Q: The target is a bacterial HIT domain-containing protein: MTDERDCIFCQIAAGNFQTPFLVETDSVVAFDDVAPQAPTHVLIVPKRHLTSIAALTREHDALLGEILEAANEIATQRGIDDAGFRLLTNVGPDAGQTVFHLHWHLLGGRPLSALA

The starting binder is a 70-residue minibinder: QRKITKKEFKQLIEDLEFLARQFDKLGEKEISRYNAFMARKLAKNPTPETYRILKKEAKKYYLLLLKMIQ

A model of the two together, with the target as the first chain:
Amino acid sequence: MTDERDCIFCQIAAGNFQTPFLVETDSVVAFDDVAPQAPTHVLIVPKRHLTSIAALTREHDALLGEILEAANEIATQRGIDDAGFRLLTNVGPDAGQTVFHLHWHLLGGRPLSALA
Amino acid sequence: QRKITKKEFKQLIEDLEFLARQFDKLGEKEISRYNAFMARKLAKNPTPETYRILKKEAKKYYLLLLKMIQ
Repeated sequence: MTDERDCIFCQIAAGNFQTPFLVETDSVVAFDDVAPQAPTHVLIVPKRHLTSIAALTREHDALLGEILEAANEIATQRGIDDAGFRLLTNVGPDAGQTVFHLHWHLLGGRPLSALA
Repeated sequence: QRKITKKEFKQLIEDLEFLARQFDKLGEKEISRYNAFMARKLAKNPTPETYRILKKEAKKYYLLLLKMIQ
């Protein structure tokens, strides 16, 4: 329901507010969460406004590949590739989605607590 | 001291207007009105000094917004 003009992640991905990016491609940005829940807490965000994975079709296969590549690149940069990390995305309010622009959380750098 | 372009002035005005709308949606009426006021102040007095002050304010409220929606 959110217009791209009123979407905070659209604004961030467009370079507004000068968010430092760990990764930027033509299609994807990645940046640190401002309220991190782990020593590494990175958001990986497509520049396109897609509500969640529920909006994806096979035409987005390349985009998903770029998101996963960014996750692995950042995991290596942060030294969490061997110890392990969690990559997740939430769909809908029950899952805790509060921004309705597809984004992935990359978490690591300590033992992570159990899922839900 | 770097000059501030017309595009940069316009973008900061738009950023402040965006923040005003976001805080209004969250029910933060005072913060919303303050960001709208800052946008109007910059539009009325587009000087480098005003720009630098309000750029800092915009960053402050942008970070506050992100904490509130997480």

Where does it sit?

A: Its first and third helices meet a site formed by the target's helical I8, Q11 and I12 and loop residues including D6, F17, T19, V34 and T98. All structures and binding effects here are a model's predictions, not measurements. Each mutant is compared with the reference, the best design so far.

Q: How does predicted affinity change with Y62→R in the binder?

A: It falls sharply. Y62, on helix 3, lies against the target's I8, I12 and F17 and hydrogen-bonds to its T19. The mutant cannot be placed reliably, perhaps because a charge suits this greasy patch poorly.

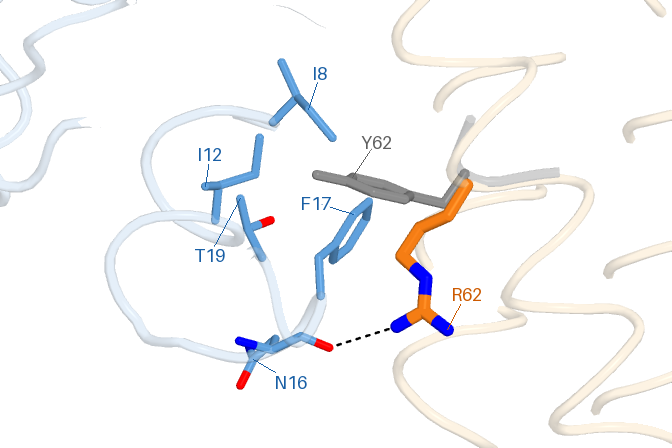
Y62→R near the target's I8, I12, F17 and T19, with the old side chain gray, the new one orange and target residues blue. In every panel, a dashed line is a polar contact in that particular model; a bond that most other predictions lack is treated as absent in the text.

Q: Does L66→P make the binder bind better?

A: No, predicted binding is far worse. L66 touches the target's I8 and V34. Proline probably disrupts helix 3, and the binding position becomes uncertain.

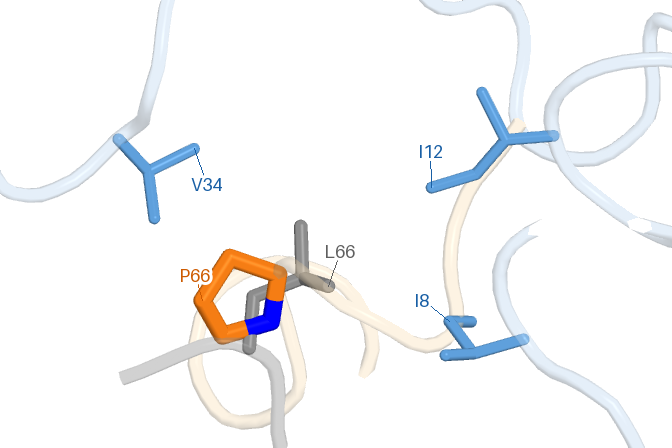
L66→P, overlaid on the reference's pose, near the target's I8, I12 and V34.

Q: Any benefit from R21→K with K59→N?

A: None, they are a predicted liability. In the reference, R21 forms a salt bridge with the target's D6, and K59 hydrogen-bonds to the target's F17 backbone. The mutant has no dependable placement, and neither substitution can be blamed individually.

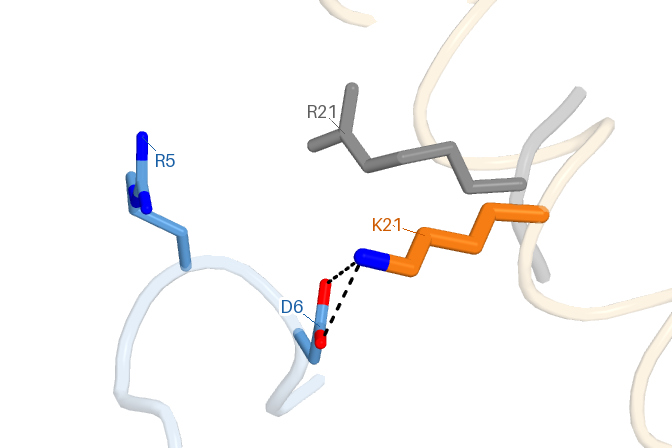
R21→K beside the target's R5 and D6.

Q: What do D15→N and Q22→M do to predicted affinity?

A: It rises greatly, and this mutant becomes the reference. On helix 1, N15 keeps the contact with the target's F17 and adds a hydrogen bond to its N16 backbone, plausibly because an amide can donate where aspartate cannot. M22 rests against the target's D6, replacing a hydrogen bond to that residue's backbone. The binder's K59 loses its hydrogen bond, while its Q11 and I69 gain contacts. The pair shares the credit.

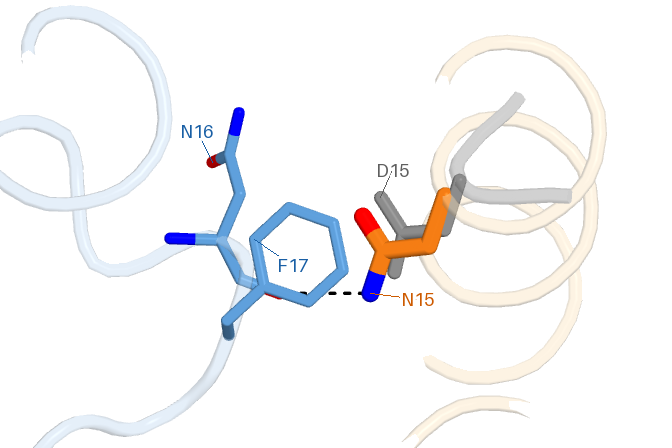
D15→N beside the target's N16 and F17.

Q: Do M22→K and Y62→F improve binding?

A: No, it is predicted to weaken. K22 hydrogen-bonds to the target's D6 backbone, but the binder's K25 loses its salt bridge to D6, so the lysines may compete. F62 keeps the nonpolar contacts but lacks the hydroxyl that bonded to the target's T19.

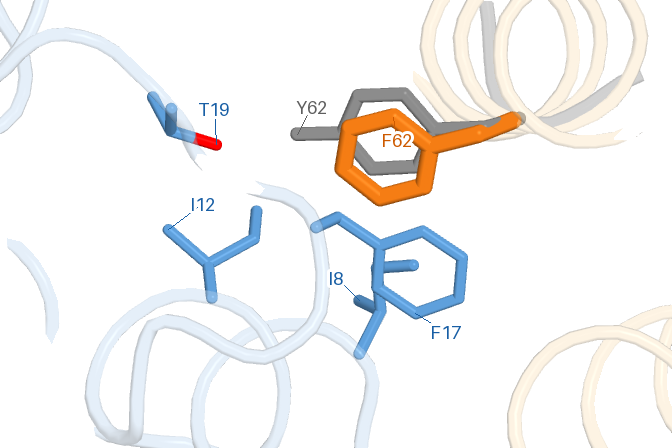
Y62→F among the target's I8, I12, F17 and T19.

Q: Any gain from A58→E?

A: Yes, a predicted benefit, and it is carried forward. A58, on helix 3, has no lasting contact with the target, whereas E58 reaches the target's F17. The added length may help cover that ring.

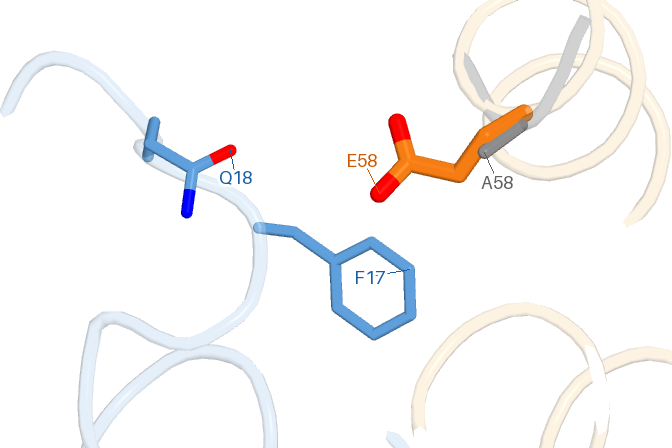
A58→E near the target's F17 and Q18.

Q: How does predicted affinity respond to F18→W with L19→V?

A: It drops steeply. The binder's F18 nestles among the target's D6, C7, I8, Q11 and F17. W18 gains a hydrogen bond to the target's R5 backbone but loses C7, while V19 still touches F17. The binder's Y62 also loses the target's I12 and T19, suggesting that the larger ring or the shorter neighbour shifts the fit.

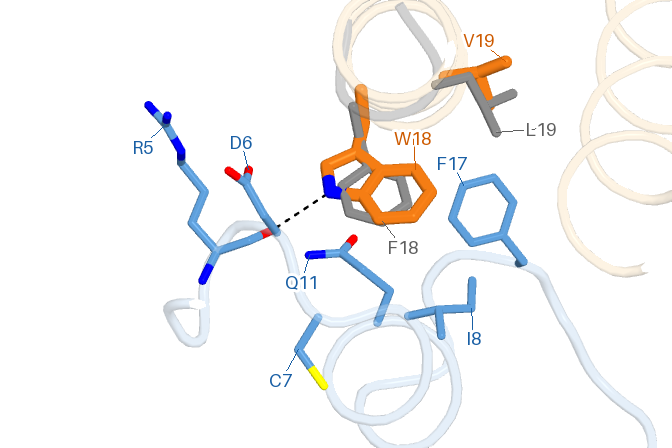
F18→W and L19→V by the target's R5, D6, C7, I8, Q11 and F17.

Q: Does L66→E strengthen binding?

A: No, predicted binding is much weaker. Glutamate keeps the target's V34 but loses its I8. A carboxylate is probably costly between these hydrophobic side chains.

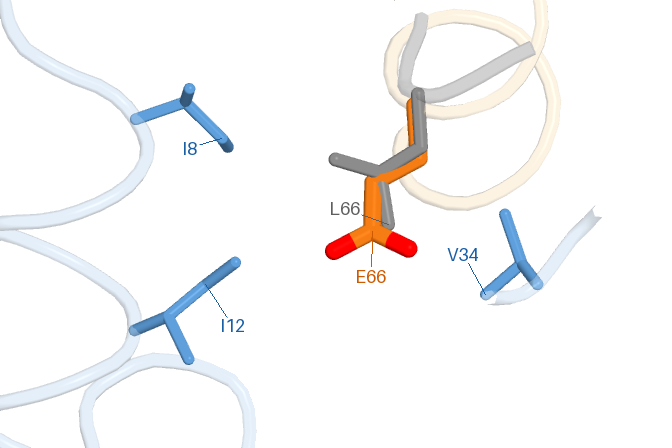
L66→E near the target's I8, I12 and V34.

Q: Any advantage to Y34→R with L65→Y?

A: Yes, a predicted gain, making this the reference. L65 only grazes the target's I8, while the larger Y65 settles against it, though the binder's I69 loses that contact. Position 34, on helix 2, has no regular target contact either way. Y65 is the likelier contributor, but it is not isolated.

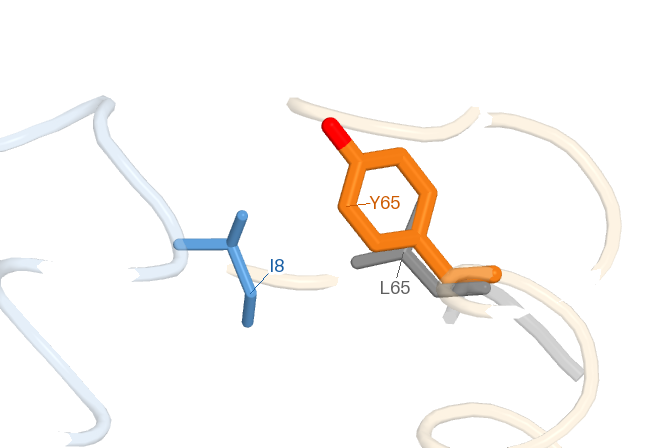
L65→Y beside the target's I8.

Q: What happens to predicted affinity with F18→H?

A: It falls a long way. H18 touches and hydrogen-bonds to the target's Q11, but gives up D6, C7, I8 and F17. The smaller, more polar ring apparently cannot fill the space that phenylalanine does.

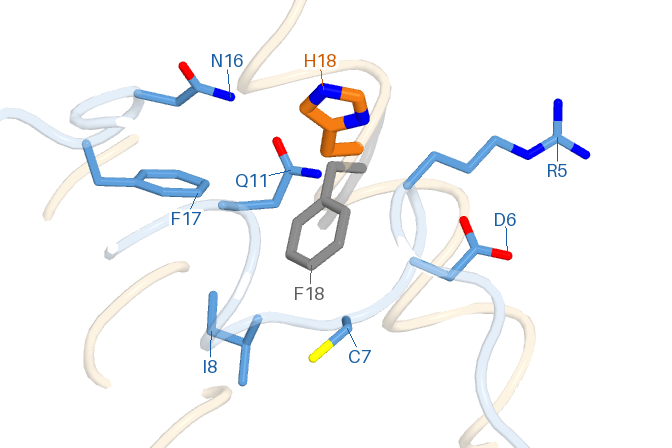
F18→H among the target's D6, C7, I8, Q11 and F17.

Q: Is binding better with L19→H and M22→F?

A: No, it is predicted to be far worse. Position 19 only brushes the target's F17 either way, and F22 loses methionine's contact with the target's D6. Helix 3 contacts also shift, with L66 trading the target's I8 for I12. These changes do not clearly explain so large a loss.

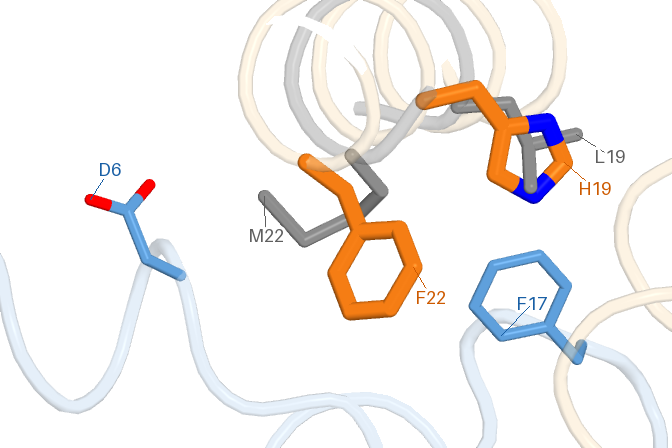
L19→H and M22→F near the target's D6 and F17.

Q: Any benefit from the binder's Q11→A with E58→Q?

A: None, the prediction shows a cost. A11 loses glutamine's contact with the target's N16, and the binder's L63 loses the target's V34. Q58 still touches the target's F17, so any role for glutamate's charge is not evident from the contacts.

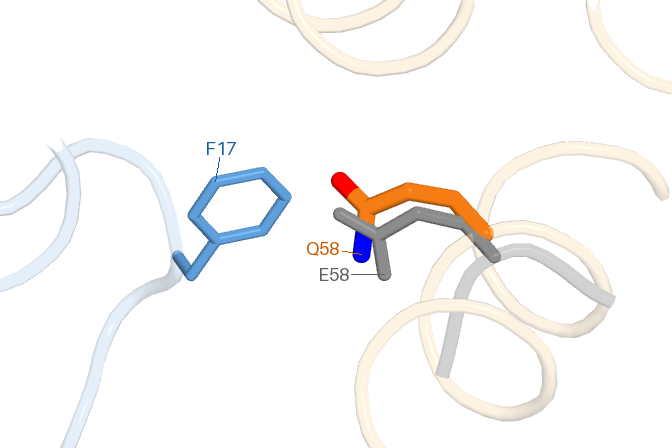
E58→Q beside the target's F17.

Q: Where do F18→M and Y65→F take predicted affinity?

A: Far down. M18 retains the target's Q11 and F17 but loses D6, C7 and I8, while F65 still meets I8. Losing the broad ring at 18 is the likelier cause, since histidine alone is also costly there.

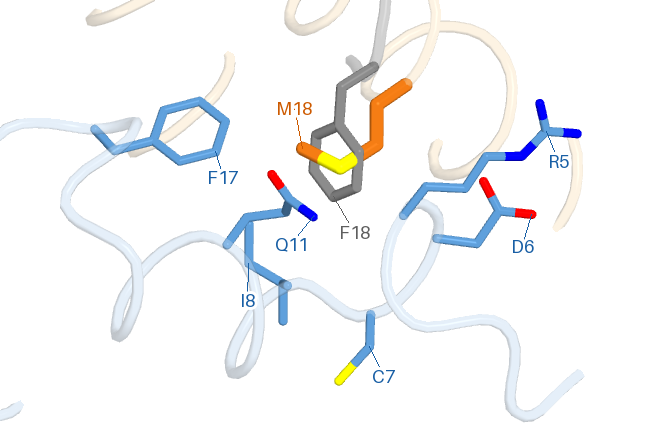
F18→M among the target's D6, C7, I8, Q11 and F17.

Q: Do M22→Q and Y62→L help binding?

A: No, predicted binding stays about the same, and the reference stands. Q22 hydrogen-bonds to the target's D6. L62 keeps the target's F17 but loses I8, I12 and T19, while the binder's L66 moves from I8 to I12. Tyrosine thus appears replaceable, although the substitutions might offset each other.

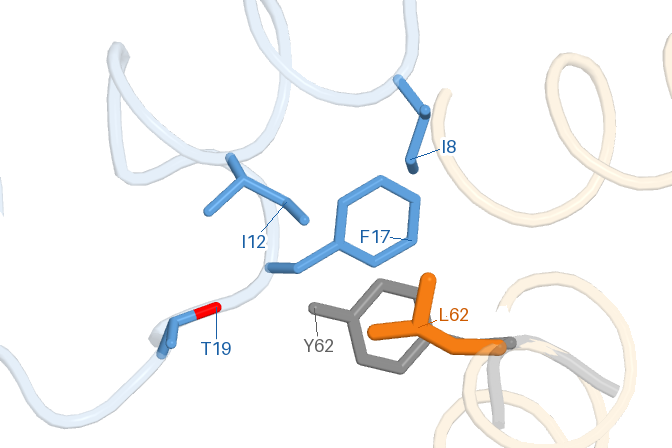
Y62→L near the target's I8, I12, F17 and T19.

Q: Any gain from F18→K with Q70→H?

A: None, they are a large predicted liability, and the model cannot settle on a placement. The terminal Q70 only skims the target's loops around D33 and T98, so a charge replacing the well-surrounded F18 is the stronger suspect.

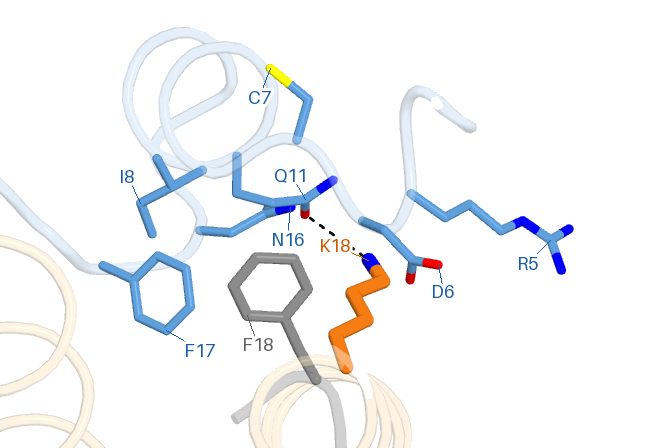
F18→K near the target's D6, C7, I8, Q11 and F17.

Q: How does predicted affinity change with R21→Q and L63→W?

A: It falls. R21 lies against the target's R5, despite their like charges, and forms a salt bridge with its D6, which neutral Q21 scarcely reaches. W63 keeps the contact with the target's V34 and adds a hydrogen bond to its backbone, but that seemingly does not repay the lost bridge.

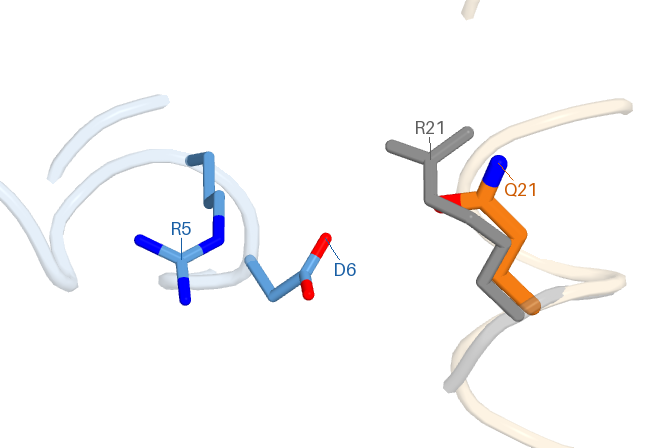
R21→Q beside the target's R5 and D6.

Q: Do N15→F and K55→Q make it bind better?

A: No, predicted binding is much worse, with no trustworthy placement. In the reference, N15 hydrogen-bonds to the target's N16 backbone and K55 to the target's Q18. Phenylalanine's ring cannot make such a bond and glutamine is shorter than lysine, so either could matter.

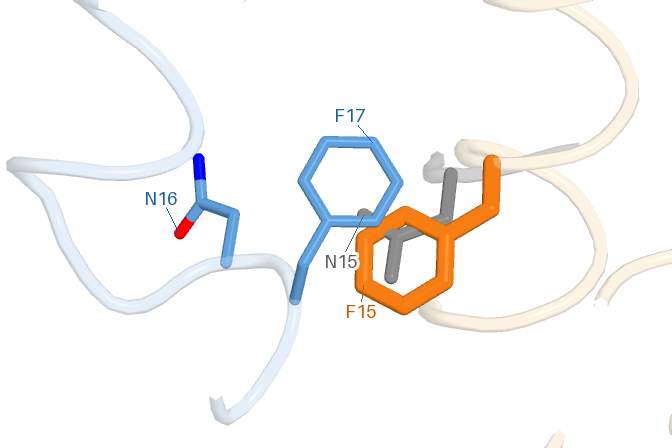
N15→F beside the target's N16 and F17.

Q: Any benefit from the binder's Q11→A with Y62→F?

A: No predicted benefit, and no real harm. A11 loses the target's N16. F62 loses the hydrogen bond to the target's T19 but keeps I8, I12 and F17. Both interactions look dispensable, which points toward M22→K and E58→Q in the earlier losing pairs, without isolating them.

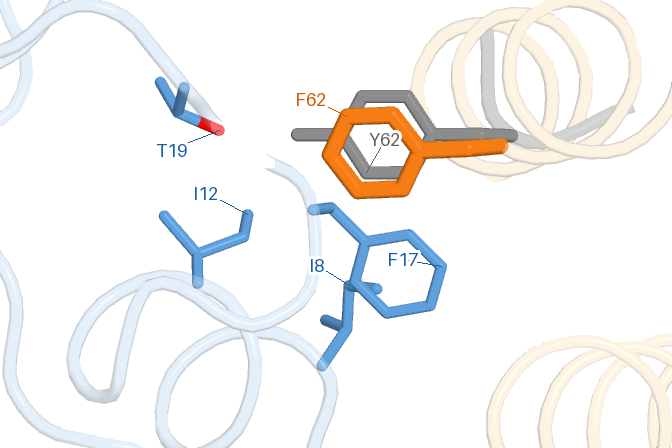
Y62→F among the target's I8, I12, F17 and T19.

Q: Which design is best overall?

A: The one carrying D15→N, Q22→M, Y34→R, A58→E and L65→Y. It is predicted to bind far better than the start, with a confidently modelled interface: QRKITKKEFKQLIENLEFLARMFDKLGEKEISRRNAFMARKLAKNPTPETYRILKKEEKKYYLLYLKMIQ

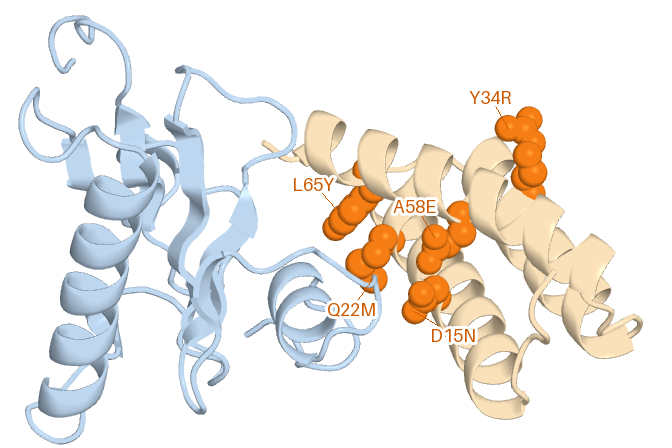
The final complex, with the target pale blue, the binder pale orange and side chains that differ from the start as orange spheres.

Q: What does this target want from a binder?

A: The predictions favor nonpolar cover for the target's I8, I12, F17 and V34. On the binder, that means phenylalanine at 18, where every mutant fares far worse, leucine at 66, and an uncharged, hydrophobic side chain at 62, whose hydroxyl seems optional. Glutamate at 58 and probably a ring at 65 extend the cover.

Around that core, they favor N15 bonding to the target's N16 backbone, and R21 and K25 pairing with the target's D6. Methionine, or perhaps glutamine, suits binder position 22. They disfavor charges at 18, 62 or 66, proline at 66, and trading broad nonpolar contact for a hydrogen bond.